Substitutions in a minibinder against a DUF3859 domain-containing protein

The target is a DUF3859 domain-containing protein from Hyphomicrobiales.

Target sequence: MRVRRIARTGAALALITMAGPAVAGPRAEIVDFGVVAGRLVDSPPDAGQRALEPVRAMQKLRYIERSDRIEARLCRNFGITVKLLPTPPFRMPDRVEVRVLHPELTRPDGRQSAETRFPSYVIDGLSHIGFTFEHDWEMAPGAWTMIVSLRGDEIARKDFTVTLAPPGAPNSDCGVG

Starting minibinder: MDVEKLMKSKSEAEAMSIEELEEQLKLKIEAKKELRKAGGNTFRTNMQILMTAILTEKKKEAAQ

All structures and effects on binding described here are computational predictions, not laboratory measurements.

The first mutant has histidine in place of Lys8, a binder loop residue that only grazes the target's Tyr121. Against the starting design, it is computed to be strongly favorable. His8 makes no more of Tyr121 than lysine does, but the binder shifts and its Ala53 comes to rest against the target's Leu40. The gain may come from that repositioning, since the local contacts do not explain it. This mutant becomes the current lead.

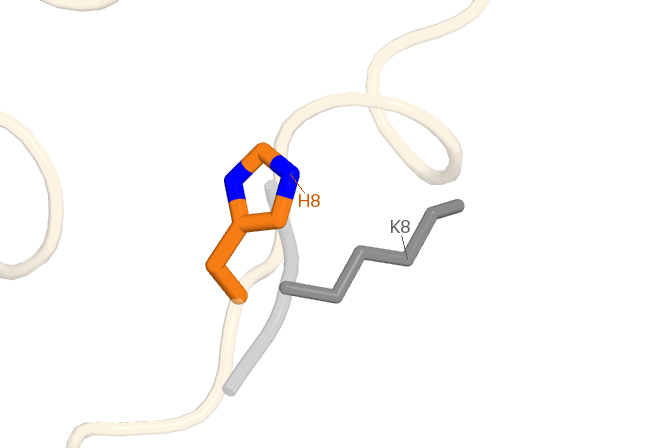
Histidine (orange) in place of the binder's Lys8 (gray), with target residues, blue in other close-ups, too distant to be drawn. In every panel, a dashed line is a polar contact in that particular model; the discussion ignores those that don't recur across predictions.

The next mutant combines tyrosine in place of Lys33, on helix 2, with phenylalanine in place of Met47, on helix 3. Lys33 just reaches the target's Gly177, while Met47 lies against its strand residues Phe118, Ser120 and Tyr121. The pair is computed to be highly unfavorable. No reliable binding arrangement is predicted, and this mutant alone cannot tell us which substitution is responsible.

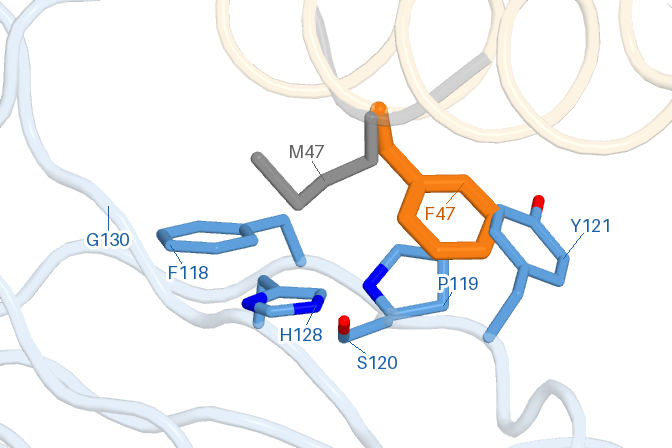
Phenylalanine in place of Met47, overlaid on the lead's pose near the target's Phe118, Ser120, Tyr121 and His128.

Phenylalanine in place of Lys32 comes together with valine in place of Met47. In the current lead, Lys32 on helix 2 forms a salt bridge with the target's Glu134, and Met47 covers the strand surface just described. The computed effect is unfavorable by a wide margin, and the binder cannot be placed with confidence. Phenylalanine cannot form the salt bridge, and valine is short and a poor helix former, so either could be at fault.

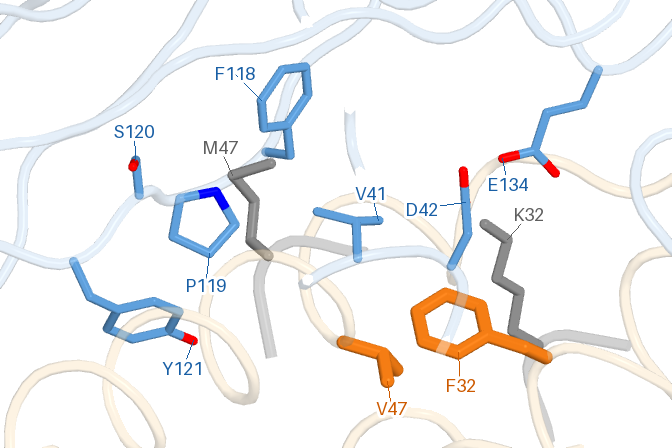
Valine in place of Met47 and phenylalanine in place of Lys32, overlaid on the lead's pose with the target's Asp42, Phe118, Tyr121 and Glu134.

Now phenylalanine in place of Met47 stands alone, facing the target's Phe118, Ser120 and Tyr121. It is computed to be strongly unfavorable, again without a dependable pose, so this substitution is enough to account for the earlier result with Tyr33. Probably the flexible methionine conforms to the strand surface in a way that a rigid ring cannot.

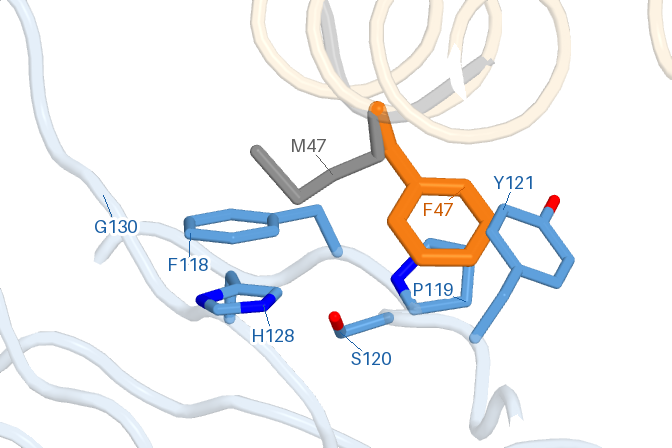
Phenylalanine in place of Met47, laid onto the lead's pose beside the target's Phe118 through Tyr121, His128 and Gly130.

Another mutant carries tryptophan in place of Asn41 and methionine in place of Asn46. Asn41, in the loop before helix 3, brushes the target's Arg107 and Thr116, and Asn46, on that helix, hydrogen-bonds to the target's Glu134. Together they are computed to be very unfavorable, leaving the complex uncertain. The loss of a hydrogen-bond donor and the added bulk in the loop are both plausible causes.

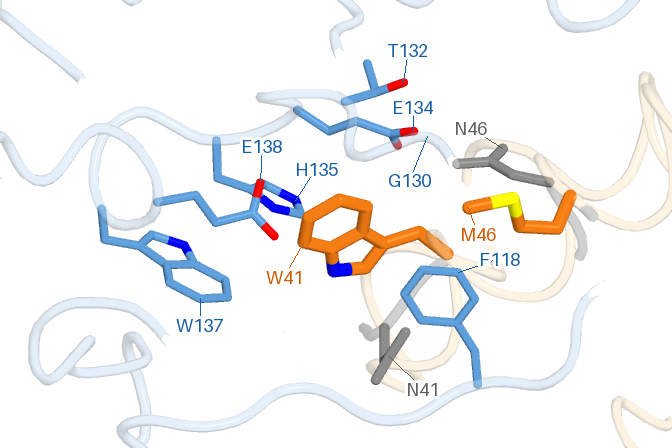
Methionine in place of Asn46 and tryptophan in place of Asn41, overlaid on the lead's pose near the target's Phe118, Glu134, His135 and Trp137.

On helix 2, asparagine in place of Lys32 is paired with histidine in place of Arg36. Both original residues form salt bridges with the target's Glu134, and Arg36 also lies against that glutamate and the target's Cys174. A large unfavorable effect is computed, with no trustworthy placement of the binder. Stripping the positive charge from around Glu134 is a likely reason, though the substitutions cannot be weighed separately.

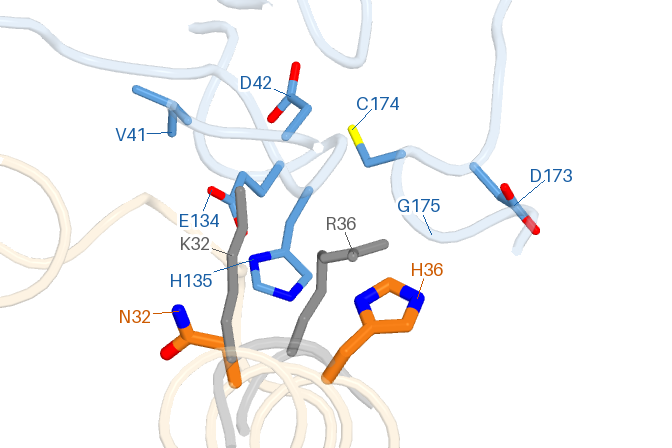
Histidine in place of Arg36 and asparagine in place of Lys32, set on the lead's pose with the target's Asp42, Glu134, His135 and Cys174.

Lysine in place of Arg36 changes only the residue that spans the target's Glu134 and Cys174. This is computed to be strongly unfavorable. Lys36 still touches Glu134 and hydrogen-bonds to the backbone of Cys174, but its salt bridge is gone, as is the contact between the binder's Ala53 and the target's Leu40. Positive charge alone is apparently insufficient here, and the breadth of arginine's flat guanidinium group may matter.

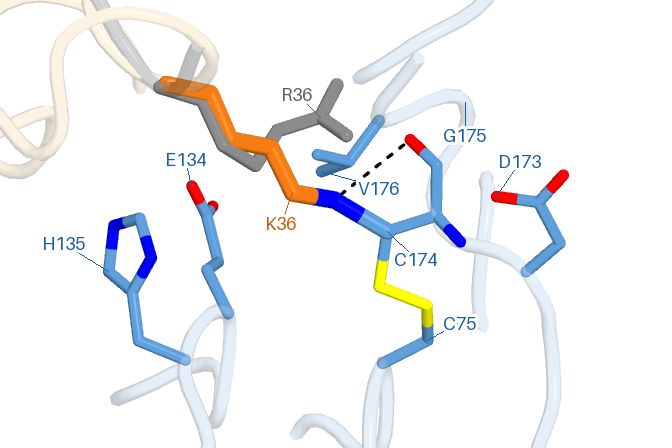
Lysine in place of Arg36, with the target's Glu134, His135 and Asp173 through Val176.

The following mutant has tyrosine in place of Arg36 and glutamate in place of Gly40. Arg36 engages the target's Glu134 and Cys174, while Gly40, in the binder's loop, makes only glancing contact with the target's Arg107 and His135. The combination is computed to be favorable and becomes the current lead, retaining His8. Tyr36 rests against the target's Glu134 and His135, and Glu40 forms salt bridges with its Arg107 and Arg111. There are apparent costs: Glu40 sits near the target's like-charged Asp109, and the binder's Thr42 and Ala53 lose their packing against Glu134 and Leu40, respectively. The flat ring and the new charge pairing may outweigh these, but neither substitution can take the credit alone.

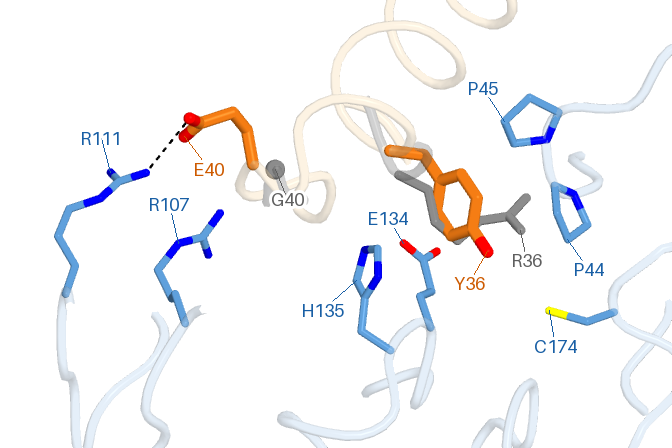
Tyrosine in place of Arg36 and glutamate in place of Gly40, with the target's Pro45, Arg107, Arg111, Glu134 and His135.

Leucine in place of Met51 alters a helix 3 residue seated against the target's Tyr121 and Ile123. The substitution is computed to be unfavorable. Leu51 keeps both partners, but the binder's Arg44 and Gln48 no longer fit closely against the target's Pro119 and Tyr121. The branched side chain may change how the helix lies along the strand.

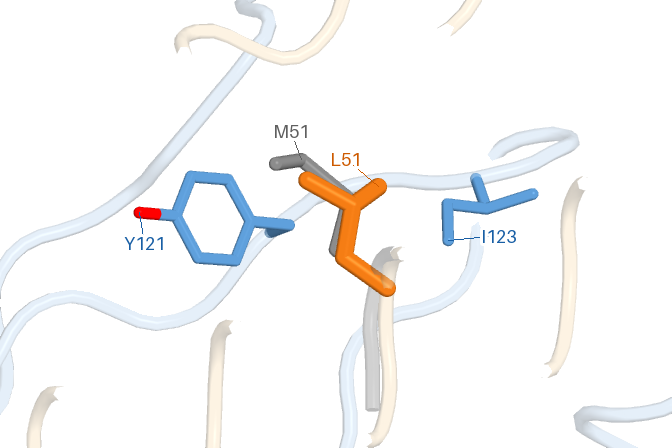
Leucine in place of Met51, beside the target's Tyr121 and Ile123.

In the loop after helix 2, tryptophan goes in place of Gly39, whose backbone hydrogen-bonds to the target's Arg107. The computed outcome is heavily unfavorable, and no convincing complex emerges. The turn may need a backbone conformation that glycine adopts easily, or it may have no room for an indole.

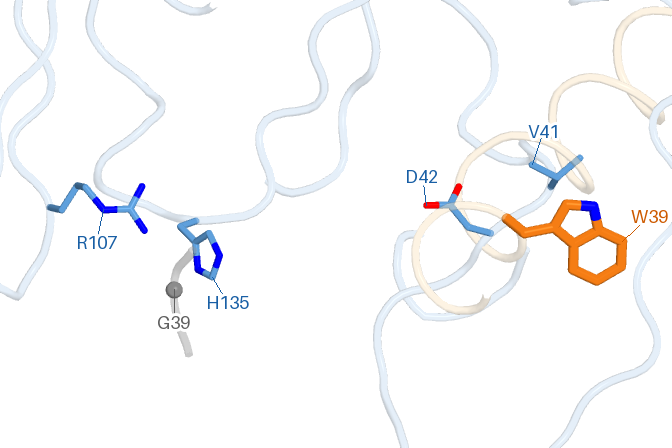
Tryptophan in place of Gly39, overlaid on the lead's pose with the target's Val41, Asp42, Arg107 and His135.

Arginine in place of Glu40 changes the loop residue that pairs with the target's Arg107 and Arg111, near its Asp109. This mutant is computed to be strongly unfavorable. Arg40 finds no stable partner, and the binder shifts. Repulsion from the target's arginines is the likely cause, which supports the idea that this position suits an acid.

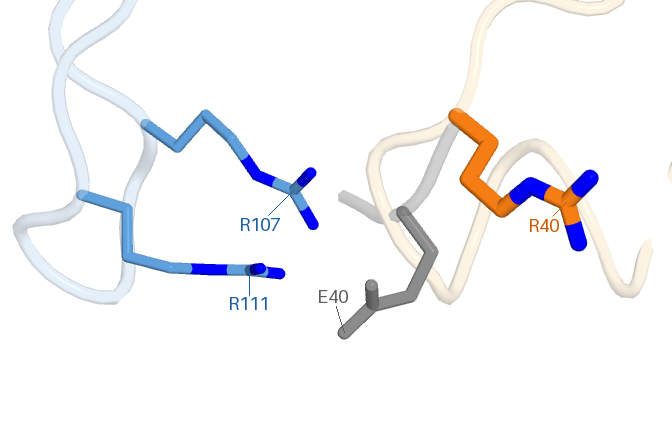
Arginine in place of Glu40, with the target's Arg107 and Arg111.

Near the end of helix 3, tryptophan in place of Glu61 replaces a side chain in marginal contact with the target's Arg56. It is computed to be very unfavorable, with the binder's position left unresolved. So slight an original contact does not explain so large an effect.

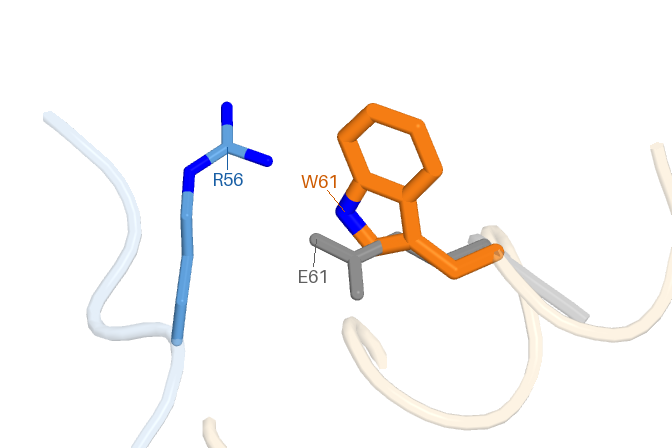
Tryptophan in place of Glu61, laid onto the lead's pose next to the target's Arg56.

Phenylalanine in place of Tyr36 is combined with glutamate in place of Met47. Tyr36 contacts the target's Glu134 and His135, and Met47 its Phe118, Ser120 and Tyr121. The result is computed to be highly unfavorable, and there is no credible pose to inspect. Putting a charge against that largely aromatic surface seems more costly than removing a hydroxyl, but neither substitution is tested alone.

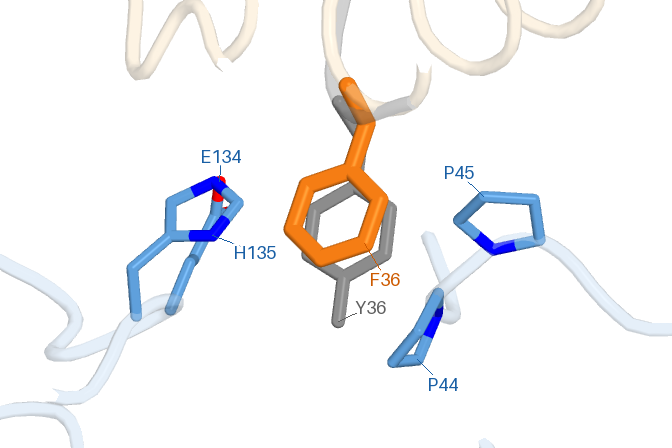
Phenylalanine in place of Tyr36, overlaid on the lead's pose with the target's Pro44, Pro45, Glu134 and His135.

Aspartate in place of Glu57 shortens a helix 3 side chain that skims the target's Val55 and Arg56. The change is computed to be essentially neutral and is not carried forward. Asp57 settles against Arg56, suggesting that either acid is acceptable beside this target loop.

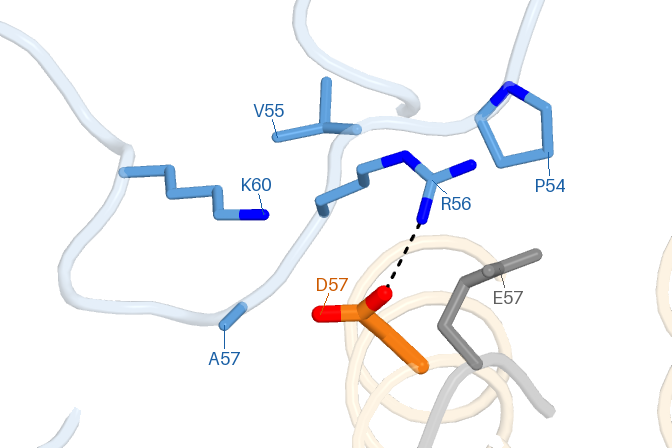
Aspartate in place of Glu57, with the target's Pro54 through Ala57 and Lys60.

Proline in place of Asn41 affects the loop position that lightly contacts the target's Arg107 and Thr116. Here the computed effect is favorable, and the mutant becomes the current lead. Pro41 nestles against Arg107, and the binder's Lys10, Leu25 and Leu50 gain packing with the target's Val122, Leu52 and Leu40, respectively. Proline may stiffen the approach to helix 3 and so help seat the whole binder.

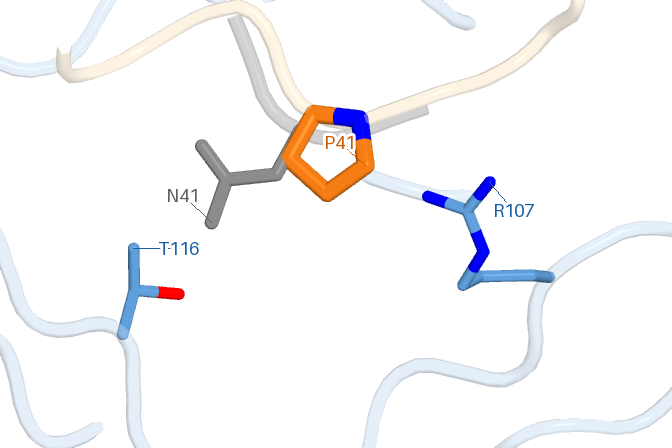
Proline in place of Asn41, beside the target's Arg107 and Thr116.

On helix 1, histidine goes in place of Lys10. The lysine lies against the target's Asp94, Val122 and Ile123, forming a salt bridge with Asp94 and a hydrogen bond to the Val122 backbone. This substitution is computed to be strongly unfavorable. His10 keeps the hydrogen bond and still touches Asp94 and Ile123, but loses the salt bridge and the packing with Val122. The binder's Ser11 also loses a hydrogen bond to Asp94, and its Leu25 parts from the target's Leu52. Histidine, shorter and mostly uncharged, probably anchors this helix less well.

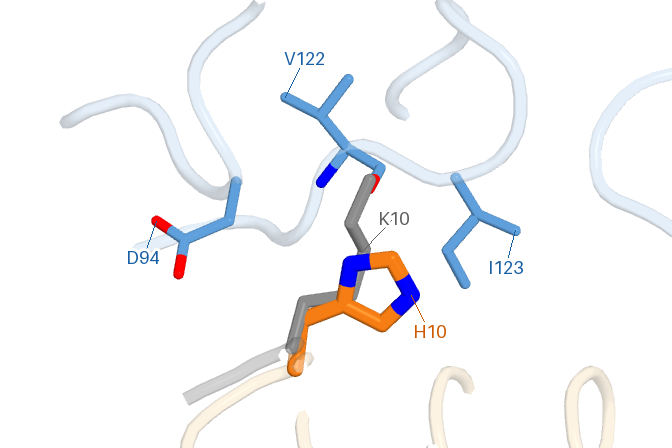
Histidine in place of Lys10, with the target's Asp94, Val122 and Ile123.

Valine in place of Ile49 trims a helix 3 residue that touches the target's Val41 in the starting design but has no consistent target contact in the current lead. The computed effect is unfavorable and large, and the binder can no longer be placed reliably. The interface contacts offer no explanation.

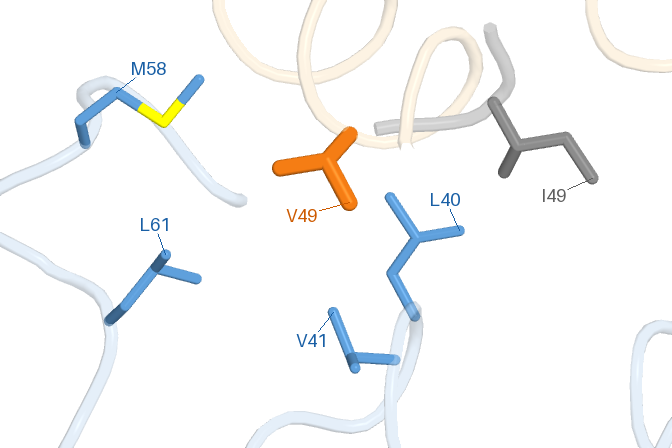
Valine in place of Ile49, overlaid on the lead's pose with the target's Leu40, Val41, Met58 and Leu61.

The best design overall carries histidine in place of Lys8, tyrosine in place of Arg36, glutamate in place of Gly40 and proline in place of Asn41. It is computed to be far more favorable than the start, and its interface is predicted with confidence.

Its sequence: MDVEKLMHSKSEAEAMSIEELEEQLKLKIEAKKELYKAGEPTFRTNMQILMTAILTEKKKEAAQ

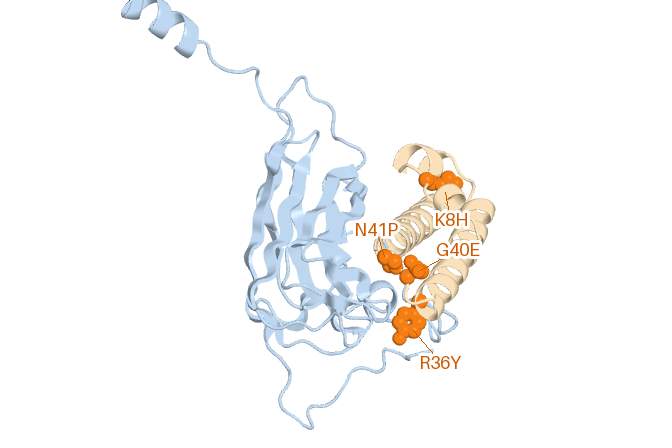
The whole final complex, with the target pale blue, the binder pale orange, and the binder's His8, Tyr36, Glu40 and Pro41 side chains as orange spheres.

For this target, the predictions favor a helix that lays nonpolar side chains along the strand surface from Thr116 to Ile123. On the binder, Phe43 meets the target's Thr116, Phe118 and Phe131, Met47 and Met51 flank its Tyr121, and Ile54 and Leu55 cover its Ile123. Methionine is preferred to phenylalanine at binder position 47 and to leucine at 51, probably for its flexibility. Polar contacts surround this patch: the binder's Lys10 pairs with the target's Asp94, Lys58 with Asp124 and Gln48 with Tyr121, while the binder's Lys32, Thr42 and Asn46 converge on Glu134.

The predictions also favor Tyr36 together with an acidic Glu40 facing the target's Arg107 and Arg111, in a binder loop with glycine at 39 and proline at 41. They favor the binder's His8, Ile49 and Glu61 over the alternatives tried, for reasons the contacts leave unclear, and accept either acid at 57. They argue against bulk at binder position 39, positive charge at 40, histidine for lysine at 10, and stripping away the polar partners of the target's Glu134.